User: The target is a YdhG-like domain-containing protein from Micromonospora, possibly a single domain of it: MSIDDYLAGLAGPLREIGEKLTPIIAATLPGATGAMWHGHPVWSLGDRPGQRPVCLVKAYGSYVTFGLWRGQEITDPSGRLIPGARAMAAVKLRDVADIDPALFSDWLHAAAHLEEA

The starting binder is a 125-residue nanobody: QVQLVESGGGVVQPGRSLRLSCAASGSTFGISSMGWYRQAPGKQRELVASILLTRGITNYADSVKGRFTISRDNSKNTMYLQMNSLKPEDTAVYYCYAVVYNEYVDDYFDAPIYWGQGTQVTVSS

Predicted structure:
């Protein structure tokens, strides 16, 4: 199952979110590989899916989670990232208007920069 | 679960210091990170400082970096925020939080978060 197949299977509003979000991720993280891992898209810097993961996209019943494995280690002036387990943080997206391309790109750049140190 | 009790807030003059405390009790074994948010009237809440307990990594908002220090006393399950060189723009209600990791959670990005009641910090002349 590809990421495109995953998105095509989502309910219409969630599919729109995923289709807007995934190009932003791909453009911001050219060194990462996007692949299915544990049933959802993951972008990783390692040699295989889920190795040195940077972010995920995962659809639920009424929202899409955009998660950053090291989201608690980056500065987020918007306050939209909600802390999760360990170093993780995420935002729940309920419609395409919740996507802020510039903000999300800044988050992704910061997360990728942590991996270069 | 986890109960968080903040203390140390108050009214101080600009340039002075305060130390906030956040004492955690209950099922504290699984706490993976702790930190402070603040919210001033008419503004969005913002993350002030956080500490990742497994690695001791700290993070600070740009507006407080160099003035505030987050620390933890593992033996007392207590987190501190040392606030030096306080400015009027630091006036806010400060909330501590703790994230609990439970490996049985279906989504590792949706871990339970516990919040304190908030403590007021007012910086005025």
């Amino acid at each position: 199952m590809s990421i495109d197949d995953y998105l095509a299977g989502l309910a219409g509003p969630l599919r729109e979110i995923g289709e807007k979000l995934t190009p932003i991720i791909a453009a911001t993280l050219p060194g990462a590989t996007g692949a299915m891992w544990h049933g959802h898209p993951v972008w990783s810097l390692g040699d295989r899916p889920g190795q040195r993961p940077v972010c995920l996209v995962k659809a639920y019943g009424s929202y899409v989670t955009f998660g950053l494995w090291r989201g608690q280690e980056i500065t987020d002036p918007s306050g939209r990232l909600i802390p999760g387990a360990r170093a993780m943080a995420a935002v729940k997206l309920r419609d395409v208007a919740d996507i802020d391309p510039a903000l999300f790109s800044d988050w992704l750049h910061a997360a990728a920069h942590l991996e270069e140190a | 679960q986890v109960q968080l009790v903040e203390s140390g807030g108050g009214v101080v003059q600009p340039g002075r210091s305060l130390r906030l405390s956040c004492a955690a009790s209950g099922s504290t074994f699984g706490i993976s990170s702790m930190g402070w948010y603040r919210q001033a009237p008419g503004k969005q809440r913002e993350l002030v400082a956080s500490i990742l307990l497994t690695r001791g990594i700290t993070n600070y908002a740009d507006s407080v970096k160099g003035r505030f220090t987050i620390s933890r006393d593992n033996s007392k399950n207590t987190m501190y925020l040392q606030m030096n060189s306080l400015k009027p723009e630091d006036t806010a209600v400060y909330y501590c939080y703790a994230v609990v990791y439970n490996e049985y959670v279906d989504d590792y990005f949706d871990a339970p978060i516990y919040w304190g009641q908030g403590t007021q910090v007012t910086v005025s002349s």

Where do they meet?

Model: The site centres on the target's P83 to K92 stretch and its helical Q72 and E73. The nanobody's CDR1 meets target Q72 and R86, CDR2 covers Q72 and E73, and CDR3 runs over P83 to A85 and sets its own F109 against the target's strands. Numbering is sequential along each chain and follows no antibody scheme. All structures and binding verdicts here come from computation, not measurement.

User: What does S32T do in the binder's CDR1?

Model: S32T is predicted to be advantageous, and this variant becomes the reference, the best design so far and the base for further substitutions. Threonine keeps serine's hydrogen bond to the backbone of target R86 and also rests against that residue. The added methyl group probably supplies packing without sacrificing the hydroxyl.

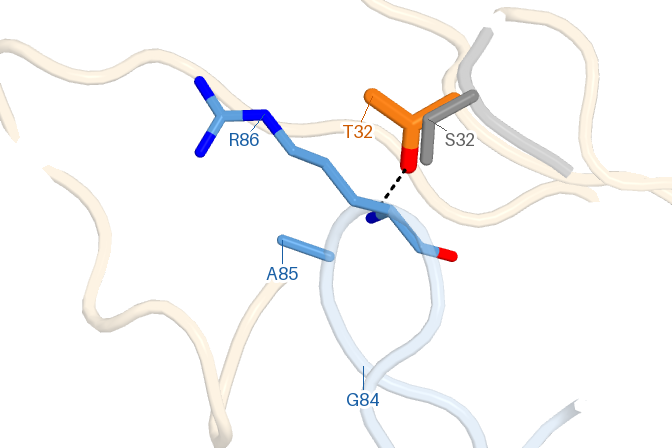
S32T beside target G84, A85 and R86, with the old side chain gray, the new one orange and target residues blue. Throughout, dashed lines are the polar contacts of just the one model drawn; the description keeps to bonds found in a majority of the models.

User: And T32E at the same position?

Model: T32E is predicted to be severely damaging, so T32 stays. Glutamate retains both contacts with target R86 and adds a salt bridge to it, while binder Y37 picks up target L81 and P83. These apparent gains do not explain the result.

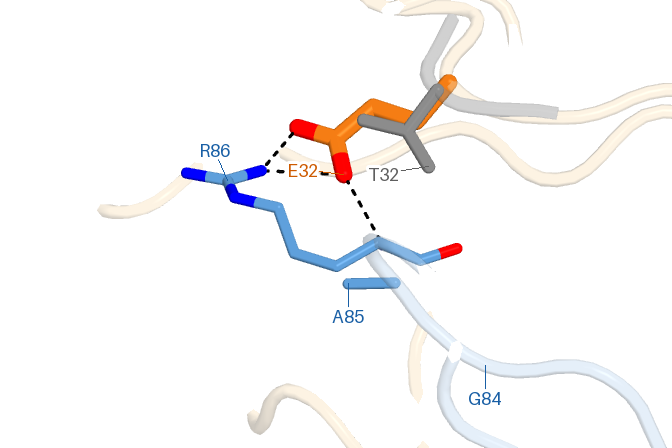
T32E with target G84, A85 and R86.

User: How does L52K fare in CDR2?

Model: It is predicted to be highly damaging and is dropped. Leucine lies against target Q72, E73 and A87, whereas the lysine variant cannot be placed reliably. A charge may be hard to bury here, even near E73, but there are no dependable new contacts to check that against.

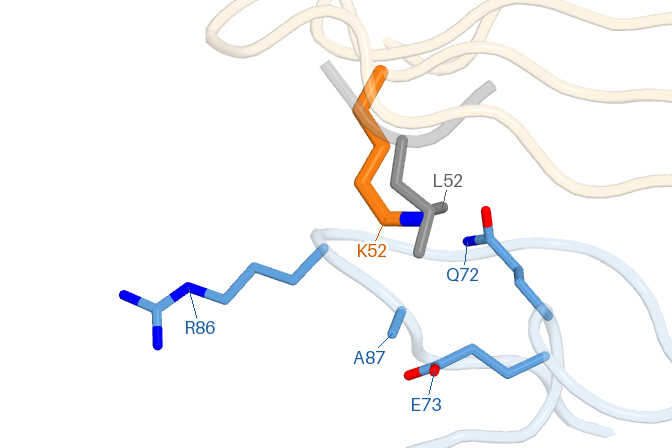
L52K among target Q72, E73, R86 and A87.

User: What about D110S in CDR3?

Model: This substitution is predicted to be strongly damaging, and the reference keeps D110. Aspartate forms a salt bridge with target K92, while serine only grazes target Y60. Binder F109 also loses its contact with target W69, suggesting that the charge pair helps seat this part of the loop.

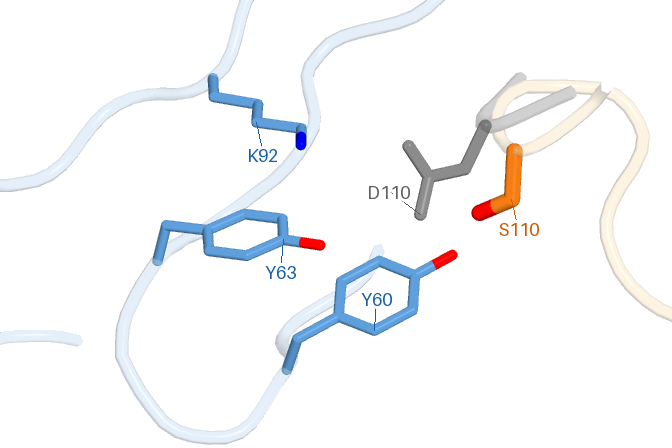
D110S near target Y60, Y63 and K92.

User: What happens with V99Q?

Model: V99Q is predicted to be very damaging, so valine remains. It sits against target P83 and G84, a surface plausibly suited to a compact nonpolar side chain. The variant with the longer, polar glutamine has no trustworthy modelled arrangement, which leaves that explanation tentative.

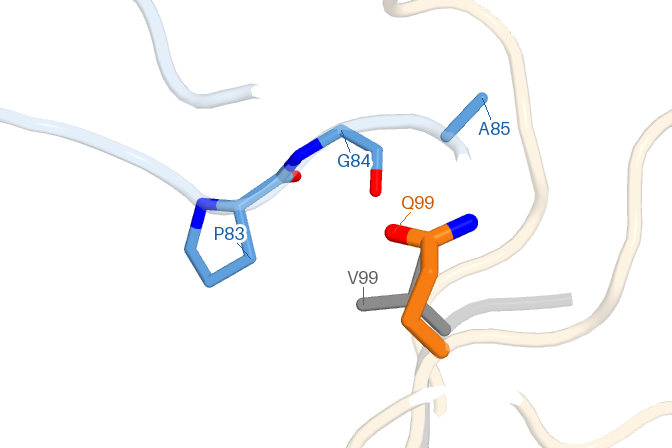
V99Q beside target P83, G84 and A85.

User: How does S33N compare with the reference?

Model: It is predicted to be damaging and is not kept. Serine hydrogen-bonds to target Q72; asparagine instead bonds to the backbone of target G84 and R86 and leans on A85. Binder Y37 and Q44 gain contacts, but binder T32 loses target R86 and binder L52 loses target Q72. The rearrangement seems to cost more than it returns.

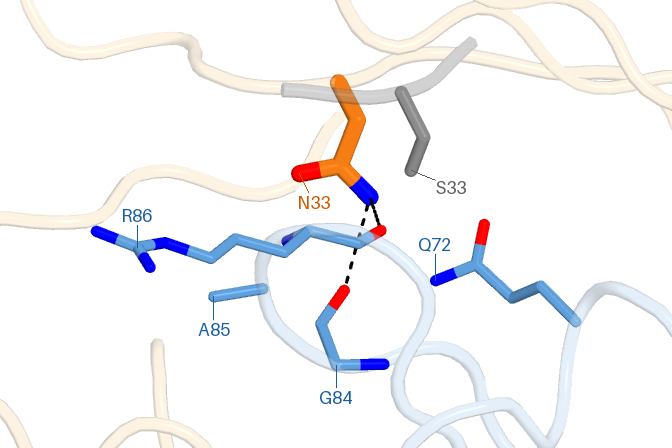
S33N with target Q72, G84, A85 and R86.

User: What does I57V do in CDR2?

Model: I57V is predicted to be advantageous and joins S32T in the reference. Both side chains rest on target E73. Valine keeps the branched shape with one carbon fewer, but the unchanged contact does not reveal why it is favored.

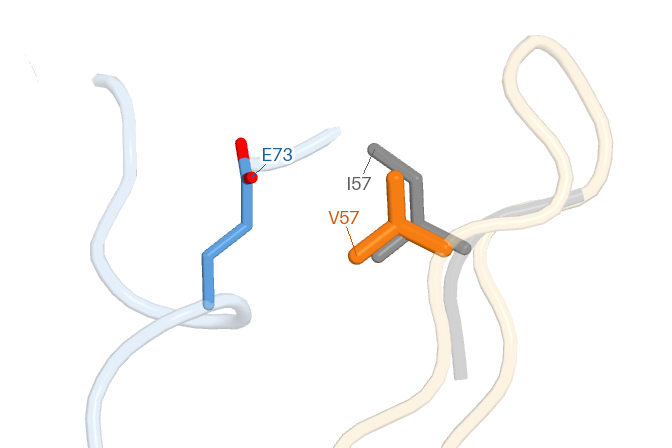
I57V next to target E73.

User: And I113L in CDR3?

Model: That variant is predicted to be damaging, so I113 stays. Isoleucine lies against target P83, whereas leucine merely brushes target I82, and binder V57 loses target E73. Since the two side chains are equal in size, the position of the branch probably matters.

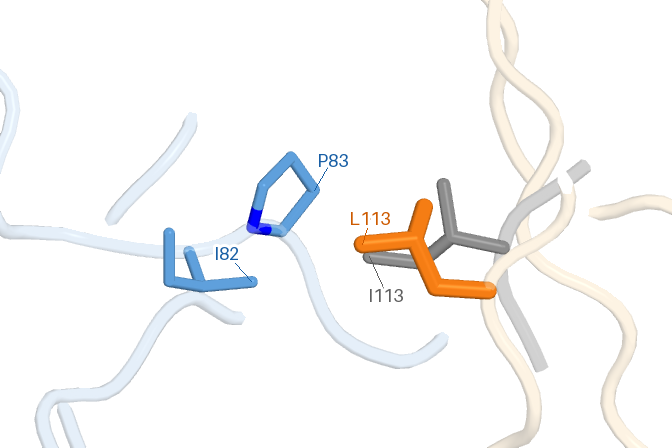
I113L beside target I82 and P83.

User: What is the outcome for L52Q?

Model: L52Q is predicted to be severely damaging, and leucine is retained. Glutamine contacts target R86 and A87 but abandons Q72 and E73. Binder T32 stops packing against target R86, although binder S33 and Y37 gain hydrogen bonds to the target backbone. Together with L52K, this suggests that the position needs a nonpolar side chain.

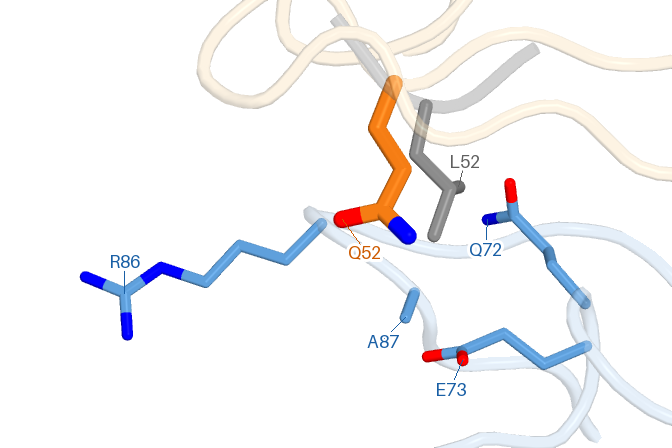
L52Q among target Q72, E73, R86 and A87.

User: How about N59Y?

Model: The substitution is predicted to be highly damaging and is discarded. Asparagine hydrogen-bonds to the backbone of target Q72 and I74 while touching E73. Tyrosine preserves only the E73 contact, presumably because its ring cannot stand in for the short amide. A new hydrogen bond from binder D110 to target Y63 apparently fails to compensate.

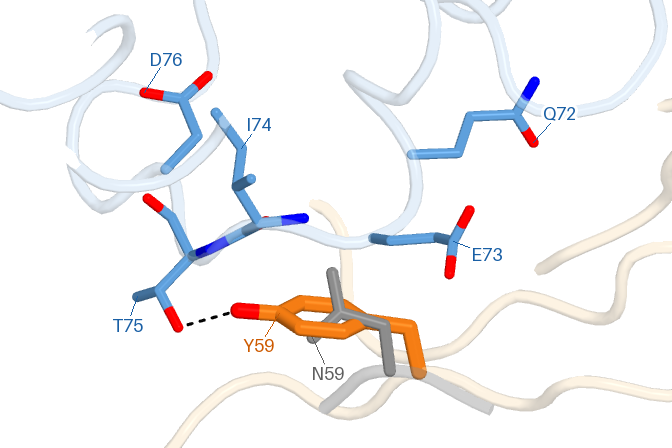
N59Y alongside target Q72, E73, I74, T75 and D76.

User: What does Y108P do in CDR3?

Model: Y108P is predicted to be strongly advantageous, making S32T/I57V/Y108P the reference. Like the tyrosine it replaces, proline touches target M88 and makes a backbone-to-backbone hydrogen bond with target A85. Binder D107 loses a salt bridge to target K58, and binder F109 loses target A89, so contacts do not account for the gain. Proline's restricted backbone may hold the loop in a suitable shape.

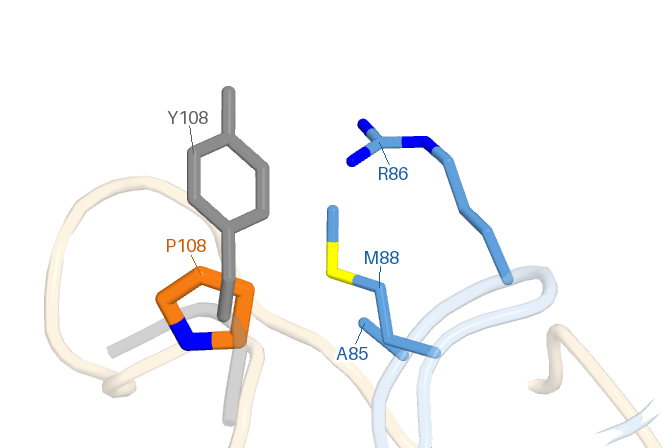
Y108P with target A85, R86 and M88.

User: What comes of S33L?

Model: It is predicted to be very damaging, so serine stays. Leucine trades the hydrogen bond to target Q72 for contact with target P83. Binder I113 gains target I82, but binder T32 loses target R86 and binder L52 loses target E73. As with asparagine, a larger side chain seems to displace its neighbors.

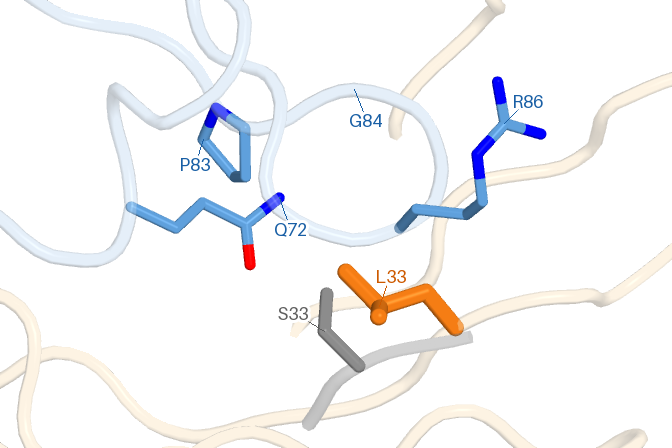
S33L near target Q72, P83, G84 and R86.

User: And S33T?

Model: S33T is predicted to be tolerated, with essentially no change, and the reference keeps S33. Threonine preserves the hydrogen bond to target Q72, packs against it and bonds to the backbone of target R86. Binder N59 meanwhile loses its bond to target I74. A small hydroxyl-bearing residue appears to be what fits.

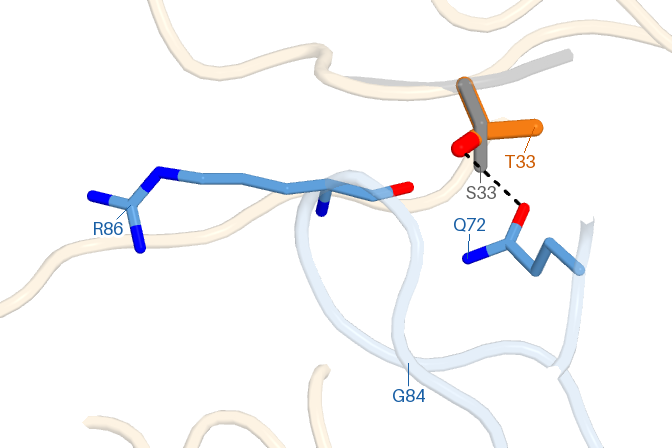
S33T beside target Q72, G84 and R86.

User: How does L52I fare?

Model: This variant is predicted to be tolerated, about level with the reference, which retains L52. Isoleucine covers target Q72, E73 and A87 as leucine does and adds R86, while binder N59 loses its bond to target I74. That supports a preference for aliphatic side chains here.

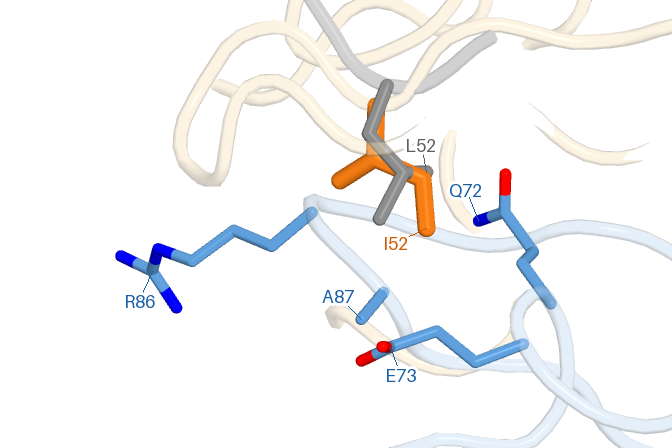
L52I among target Q72, E73, R86 and A87.

User: What about I113G?

Model: I113G is predicted to be damaging and is not adopted. Removing the side chain leaves this position without a lasting target contact. Both glycine and leucine give up isoleucine's packing against target P83, which points to that contact being useful.

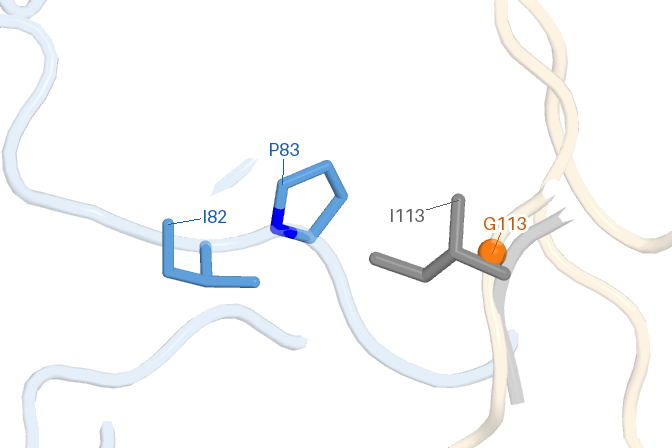
I113G next to target I82 and P83.

User: What happens with R55K in CDR2?

Model: R55K is predicted to be tolerated but neutral, so R55 stays. Arginine sits near the similarly charged target R70, whereas lysine makes no consistent contact with the target. Any repulsion relieved seems too small to matter.

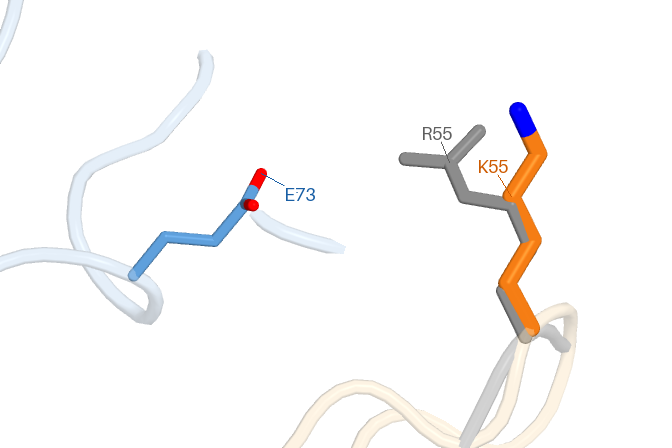
R55K shown with target E73.

User: How does T32W compare?

Model: It is predicted to be severely damaging, and threonine remains. Tryptophan still lies against target R86 but loses the hydrogen bond to its backbone. Glutamate keeps that bond and also fares badly, so excess size may be the shared problem.

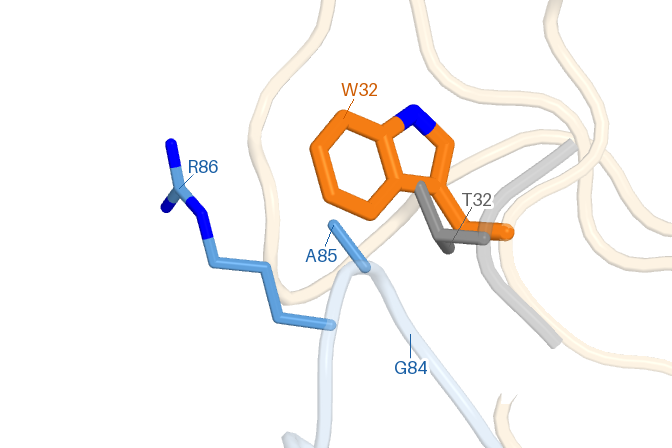
T32W beside target G84, A85 and R86.

User: And Y97H in CDR3?

Model: Y97H is predicted to be tolerated, making no clear difference, and Y97 is kept. Tyrosine rests on target P83, which histidine only skims. Close packing from this position therefore seems dispensable.

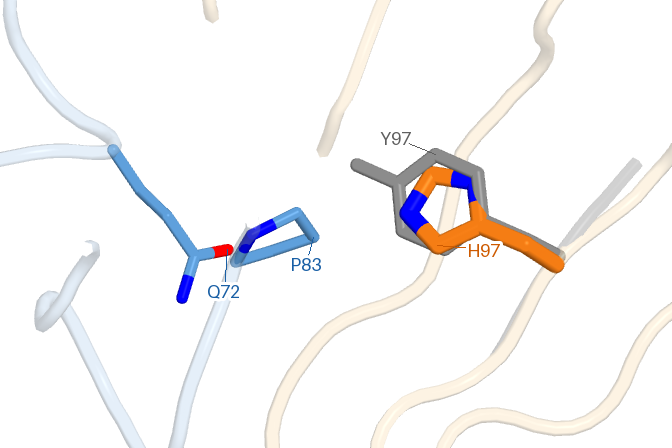
Y97H near target Q72 and P83.

User: Which design is best overall?

Model: S32T/I57V/Y108P, which is predicted to be strongly advantageous relative to the start and has a confidently modelled interface. Its sequence is: QVQLVESGGGVVQPGRSLRLSCAASGSTFGITSMGWYRQAPGKQRELVASILLTRGVTNYADSVKGRFTISRDNSKNTMYLQMNSLKPEDTAVYYCYAVVYNEYVDDPFDAPIYWGQGTQVTVSS

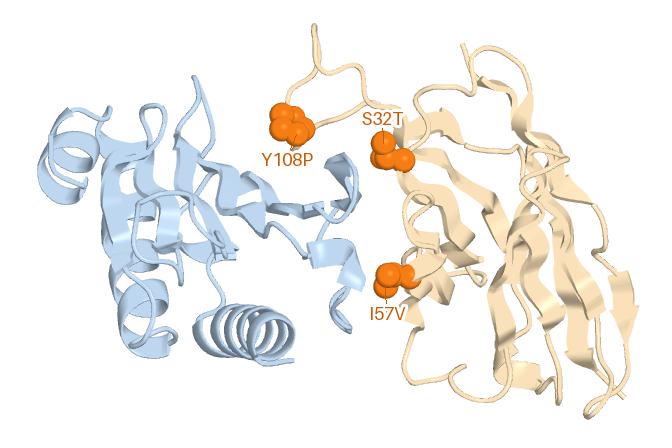
The whole final complex, with the target pale blue, the binder pale orange and the side chains of S32T/I57V/Y108P as orange spheres.

User: What does this target want from a binder?

Model: In CDR1, the predictions favor small hydroxyl-bearing side chains: threonine at 32 against target R86, and serine or threonine at 33 for target Q72. In CDR2, they favor leucine or isoleucine at 52 over target Q72, E73 and A87, valine at 57, and asparagine at 59 to bond with the target backbone.

In CDR3, they favor valine at 99 and isoleucine at 113 around target P83, proline at 108, and aspartate at 110 opposite target K92. Binder F109 packs broadly in the model, including against target L56, W69 and M88, though no variant tests it. Binder positions 55 and 97 accept lysine and histidine, respectively.

The predictions argue against larger residues at binder positions 32, 33 and 59, long polar side chains at 52 and 99, and losing the charge at 110 or the packing at 113. An added contact, even a salt bridge, does not by itself mean better predicted binding.